Designing a minibinder against a DUF1801 domain-containing protein

The target is a DUF1801 domain-containing protein from Bacteroidota.

Target sequence: MVSIKSKEIEDYVNGLTDLQKELVLAIRDAVLSADERIQESIKWSSIAFFNKKNICGFRVAKAHVTLLFMEGASLSDTYNILQGNGAKARIYKLTNVSEINSKALAELVNESLDKGM

Starting binder: ESIRERMIREMEKVLEEVRKEDPDEAKRAEKALEKVKNGEYRKEMEEFAFRFADKSLELVDLWMEYQ

Backbone model:
Amino acid sequence: MVSIKSKEIEDYVNGLTDLQKELVLAIRDAVLSADERIQESIKWSSIAFFNKKNICGFRVAKAHVTLLFMEGASLSDTYNILQGNGAKARIYKLTNVSEINSKALAELVNESLDKGM
Amino acid sequence: ESIRERMIREMEKVLEEVRKEDPDEAKRAEKALEKVKNGEYRKEMEEFAFRFADKSLELVDLWMEYQ
Repeated sequence: MVSIKSKEIEDYVNGLTDLQKELVLAIRDAVLSADERIQESIKWSSIAFFNKKNICGFRVAKAHVTLLFMEGASLSDTYNILQGNGAKARIYKLTNVSEINSKALAELVNESLDKGM
Repeated sequence: ESIRERMIREMEKVLEEVRKEDPDEAKRAEKALEKVKNGEYRKEMEEFAFRFADKSLELVDLWMEYQ
């Protein structure tokens, strides 16, 4: 588990339900573990992950969590985990921790970094 | 039609869906839309787009182009 060093992020996480928290923390671990360059902050009233530019960020609902990739259409997504028909944006929607594909997330994050994000 | 006008139109479409599903969330979303209509509220536009990305990726794309 990647530690939380920001009070703003800690406060955000502590405000989540047990389901939301479990999903958010597991996805966060996968994203941050993919590369040490990835940073996190509160943006859009949720956790966003970035390096030079925003790569992805959470949308948290009652029964699911969505990880939004703002330029997801440009990513190879070889595991086919992204959904959506936008020109650029894509989402990864999750309802339980067993659905998390950490290899797929690492691929998406690494490719985003390689593309200058 | 400008990117801002397209964003407002898409925000209105999203709001219509939210009203059917969650009236309390719709009230908060209406306040954000009203601010955007009456001025350049970039933070409110951004938060709306990412808050409702599940309902409209077009809105996210539009915001990315607008900024």

All structures and binding effects described here are computed predictions, not measurements.

Step 1. What happens when the binder takes p.Glu25Asp, p.Phe52Ala and p.Asp61Val together?

Prediction: a large loss, with no reliable bound structure. Only Asp61 has steady target contacts beforehand, hydrogen-bonding to the backbone of target Ala87, Lys88 and Ala89. Valine's side chain cannot do that, making it the likeliest cause, though its effect is not isolated.

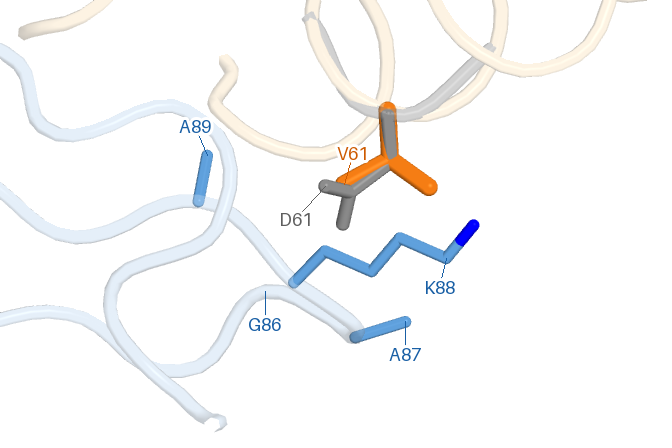
Binder p.Asp61Val, laid onto the earlier pose, with the old side chain gray, the new one orange and target Gly86 to Ala89 blue. Only one of the repeated predictions is pictured each time, with dashes for its possible hydrogen bonds; the text goes by what most predictions agree on, which may be fewer bonds.

Step 2. How does the starting binder respond to p.Met64Leu?

Prediction: computed binding goes up, and this variant becomes the parent sequence for further steps. In helix 4, leucine keeps methionine's contact with target Met70 and adds target Lys88. Its branched shape may fit better, although other binder residues also gain and lose packing.

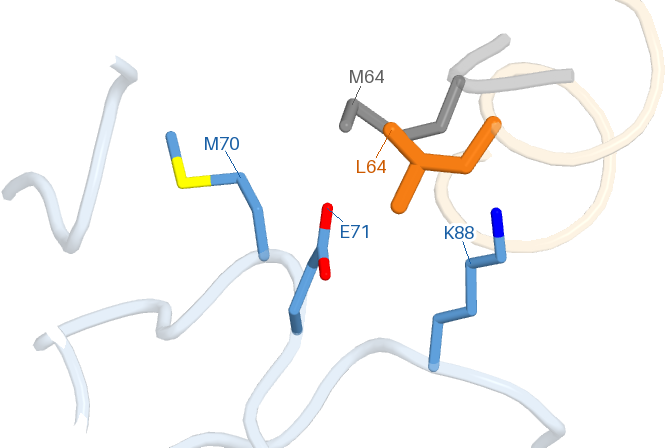
Binder p.Met64Leu beside target Met70, Glu71 and Lys88.

Step 3. What comes of combining p.Arg9Glu, p.Ala53Pro and p.Lys55Glu?

Prediction: a large gain, and all three join the parent sequence. In the binder loop, Pro53 rests against target Arg59 and Leu68, which alanine only grazes. Glu55 forms a salt bridge to the same arginine, where lysine has no steady partner. Position 9 makes no lasting contact either way, so the loop substitutions probably matter most, but this step cannot separate them.

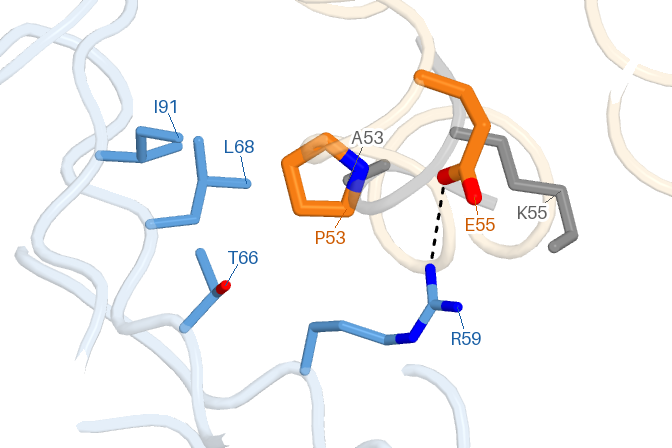
Binder p.Ala53Pro and p.Lys55Glu with target Arg59, Thr66, Leu68 and Ile91.

Step 4. What does p.Asp61Arg do in helix 4?

Prediction: computed binding drops sharply, and the binder cannot be placed with confidence. Aspartate's carboxylate suits the backbone NH groups of the target's Ala87 to Ala89 loop. Arginine, long and positive, presumably cannot accept those hydrogen bonds.

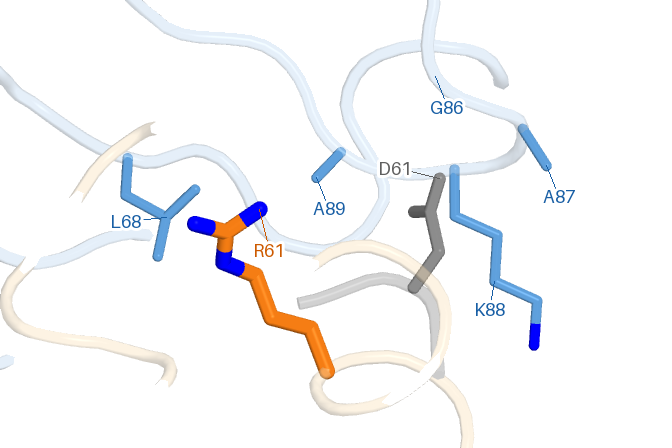
Binder p.Asp61Arg, laid onto the earlier pose, near target Leu68 and Gly86 to Ala89.

Step 5. How does p.Leu64Trp fare?

Prediction: a loss. Tryptophan still touches target Met70 but gives up leucine's contact with target Lys88. The broad ring seems a poorer fit here than a compact aliphatic side chain.

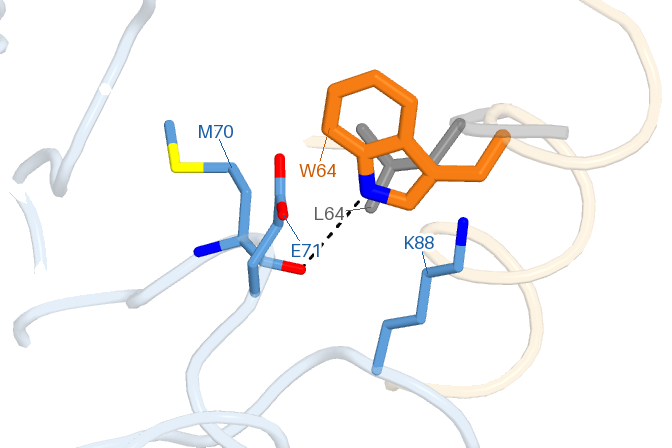
Binder p.Leu64Trp beside target Met70, Glu71 and Lys88.

Step 6. What follows from p.Glu9Lys in helix 1?

Prediction: essentially no change, so the parent sequence keeps Glu9. Neither side chain holds a contact with the target, which suggests that charge here matters little.

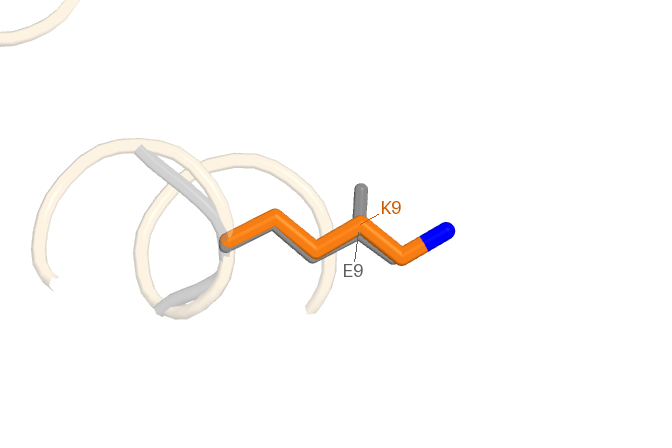
Binder p.Glu9Lys, with no target residue near enough to draw.

Step 7. What is the effect of p.Phe50Lys in helix 3?

Prediction: computed binding goes down. Lysine lies against the same target residues as phenylalanine, Trp44, Leu68 and Met70, so the contacts alone do not explain the loss. A charged group is probably a poor substitute for an aromatic ring on this nonpolar patch.

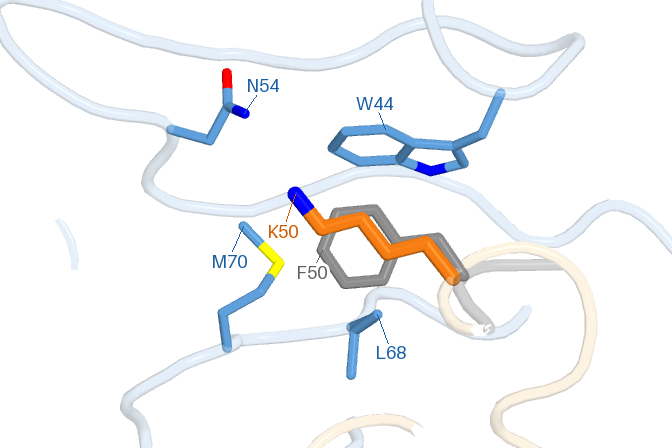
Binder p.Phe50Lys among target Trp44, Asn54, Leu68 and Met70.

Step 8. How does the binder loop take p.Pro53Tyr?

Prediction: a loss. Tyrosine keeps proline's partners, adds target Thr66 and Ile91, and hydrogen-bonds to the backbone of target Arg59. However, binder Glu55 loses its salt bridge, and binder Glu47 lets go of target Trp44 and Ser45. Making room for the ring may cost more than it returns.

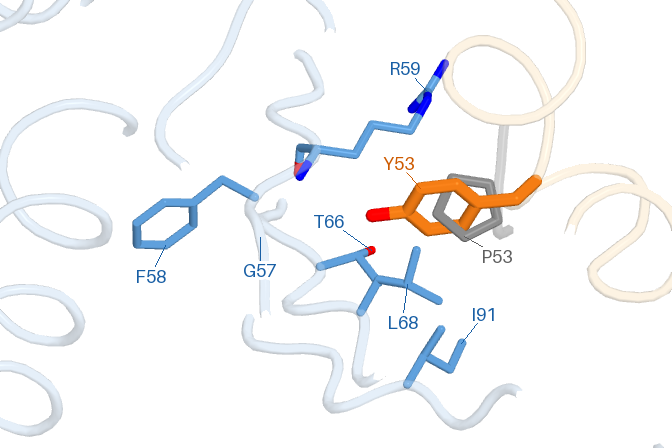
Binder p.Pro53Tyr with target Gly57 to Arg59, Thr66, Leu68 and Ile91.

Step 9. What about p.Val60Phe in helix 4?

Prediction: a large loss, leaving no trustworthy model of the complex. Valine sits against target Leu68 and Ala89, in a space that is probably too tight for a phenyl ring.

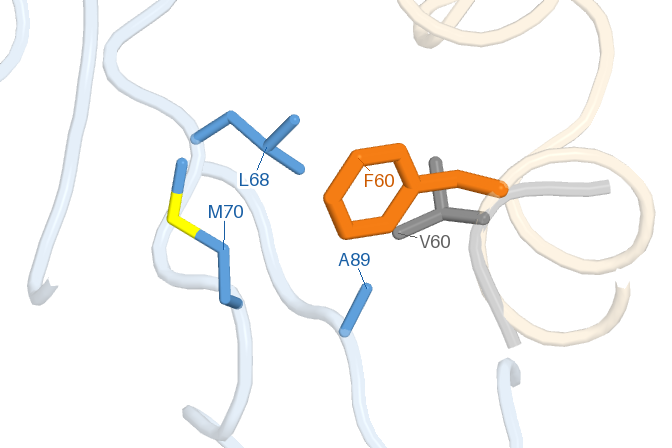
Binder p.Val60Phe near target Leu68, Met70 and Ala89.

Step 10. Where does p.Leu57Ile lead?

Prediction: computed binding holds about level, and Leu57 stays. This helix 4 position keeps target Ala89 while trading target Gly84 for Ile91. Either aliphatic shape appears to serve.

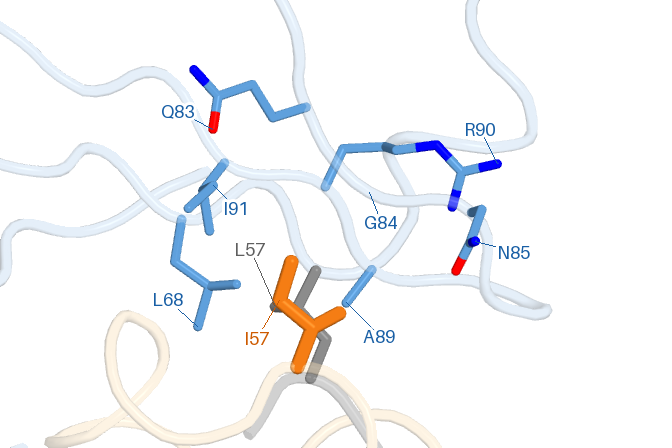
Binder p.Leu57Ile with target residues including Gly84, Ala89 and Ile91.

Step 11. What do p.Phe50Leu, p.Arg51Met and p.Asp61Ser do together?

Prediction: computed binding falls steeply, and no dependable pose emerges. In the parent sequence, Phe50 covers the nonpolar patch, Arg51 hydrogen-bonds to target Ser45 and Arg59, and Asp61 holds the target's Ala87 to Ala89 backbone. Losing the ring or either charged group could contribute.

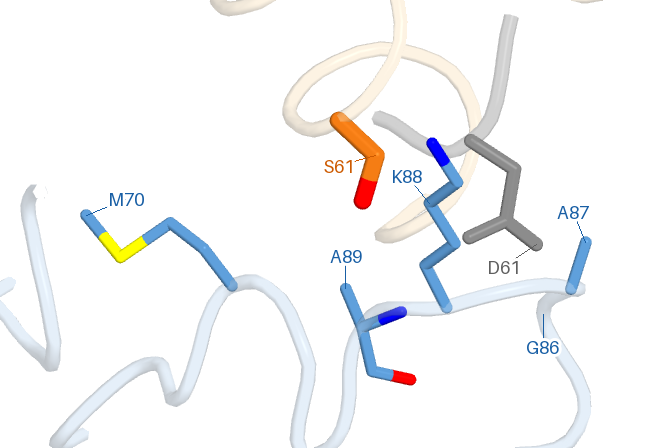
Binder p.Asp61Ser near target Met70 and Gly86 to Ala89.

Step 12. How do p.Glu46Met, p.Asp54Met and p.Leu64Gly fare as a set?

Prediction: a large loss, with the binder's placement uncertain. Glu46 has no steady contact in the parent sequence. Methionine cannot reproduce Asp54's hydrogen bonds to target His64 and Thr66, while glycine removes the side chain touching target Met70 and Lys88 and may loosen helix 4. Their separate shares are unknown.

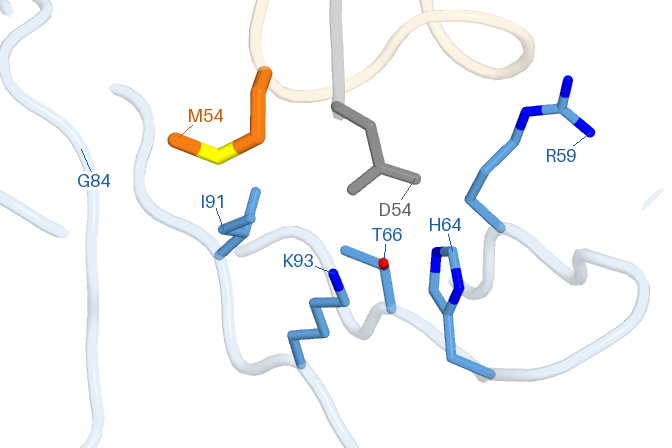
Binder p.Asp54Met with target residues including Arg59, His64 and Thr66.

Step 13. What happens with p.Leu57Pro?

Prediction: computed binding goes far down. Leucine rests on target Gly84 and Ala89, whereas proline only brushes Ala89. Its short ring probably cannot fill the space, and may also strain helix 4.

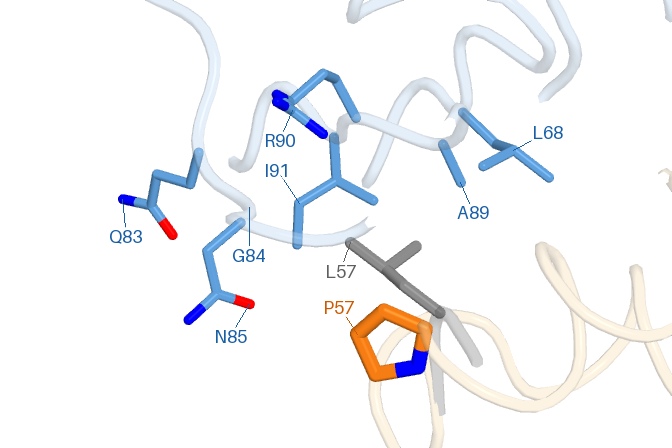
Binder p.Leu57Pro with target residues including Gly84, Ala89 and Ile91.

Step 14. What does p.Glu55Pro do in the binder loop?

Prediction: a loss. Proline touches target Arg59 but cannot form glutamate's salt bridge, and nearby binder contacts rearrange. The charge pair seems worth more than simple packing.

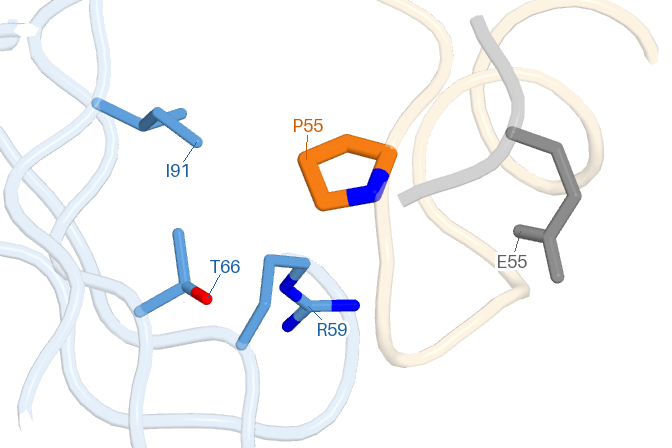
Binder p.Glu55Pro, with the old binder laid onto the new pose, near target Arg59, Thr66 and Ile91.

Step 15. How does p.Asp61Glu turn out?

Prediction: a gain, and Glu61 enters the parent sequence. Glutamate keeps the hydrogen bonds to the target's Ala87 to Ala89 backbone and adds packing against Ala89. The extra methylene may seat the same charged group more comfortably. Meanwhile, binder Leu57 moves from target Gly84 and Ala89 to Ile91, and binder Leu64 leaves target Met70.

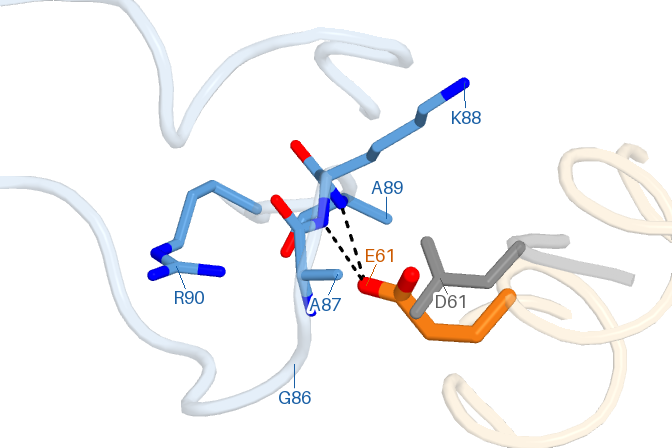
Binder p.Asp61Glu beside target Gly86 to Arg90.

Step 16. What results from p.Phe50Ile, p.Glu55Lys and p.Glu61Asp?

Prediction: computed binding declines. Ile50 still meets the nonpolar patch, Lys55 forfeits the salt bridge to target Arg59, and Asp61 keeps its hydrogen bonds with less packing. The latter two undo substitutions from earlier predicted gains, but none is tested alone here.

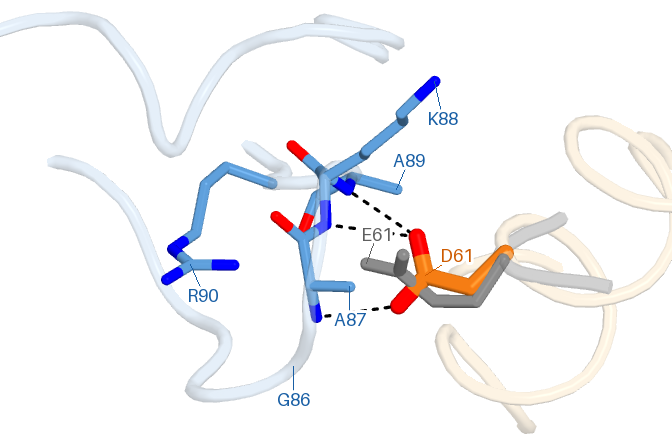
Binder p.Glu61Asp beside target Gly86 to Arg90.

Step 17. How does helix 3 respond to p.Arg51Tyr?

Prediction: a large loss. Arginine leans on target Ser45 and bonds through its own backbone to target Arg59, while tyrosine keeps neither contact. Binder Asp54 also loses its salt bridge to target Arg59, suggesting that the stiff ring unsettles the neighboring loop.

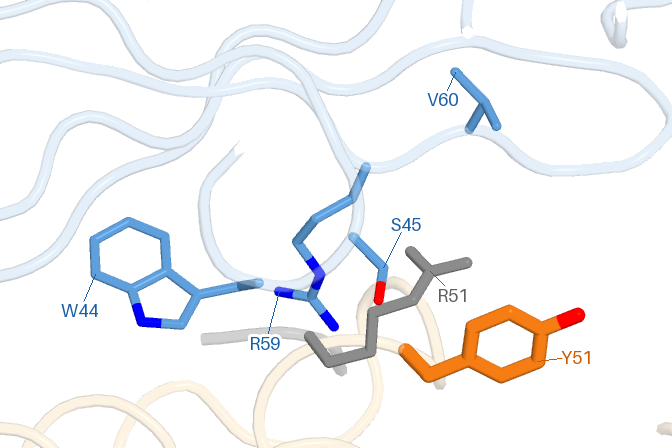
Binder p.Arg51Tyr near target Trp44, Ser45, Arg59 and Val60.

Step 18. What is the effect of p.Glu55Arg?

Prediction: computed binding goes down sharply. The salt bridge to target Arg59 disappears, the binder shifts, and its Phe50 loses target Met70. Repulsion between the two arginines is a plausible cause.

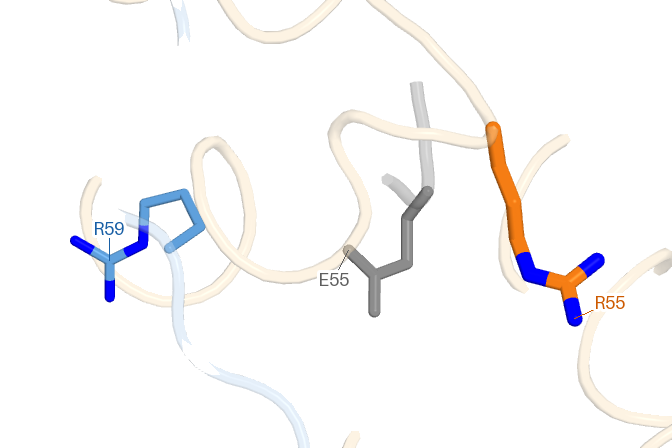
Binder p.Glu55Arg with target Arg59.

The best design overall comes from step 15 and carries p.Arg9Glu, p.Ala53Pro, p.Lys55Glu, p.Asp61Glu and p.Met64Leu. It shows a large predicted gain over the start, and its interface is modelled with confidence.

Final binder: ESIRERMIEEMEKVLEEVRKEDPDEAKRAEKALEKVKNGEYRKEMEEFAFRFPDESLELVELWLEYQ

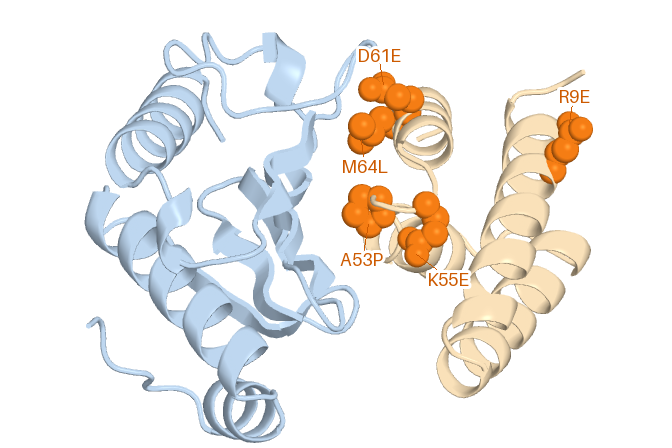
The final complex, with the target pale blue, the binder pale orange and side chains that differ from the start as orange spheres.

The predictions favor a binder with acidic side chains at two sites. At binder position 61, a carboxylate meets the target's Ala87 to Ala89 backbone, with glutamate preferred to aspartate. In the binder loop, Asp54 and Glu55 pair with target Arg59, and Asp54 also bonds to target His64 and Thr66. Binder Pro53 and the backbone of binder Arg51 engage the same arginine.

Around these sites, the predictions favor nonpolar side chains of matching size: binder Phe50 on target Trp44, Leu68 and Met70, a small valine at binder position 60, leucine or isoleucine at 57, and leucine at 64. They disfavor positive charge at binder positions 50, 55 and 61, bulky aromatic rings at 51, 53, 60 and 64, and proline at 55 or 57.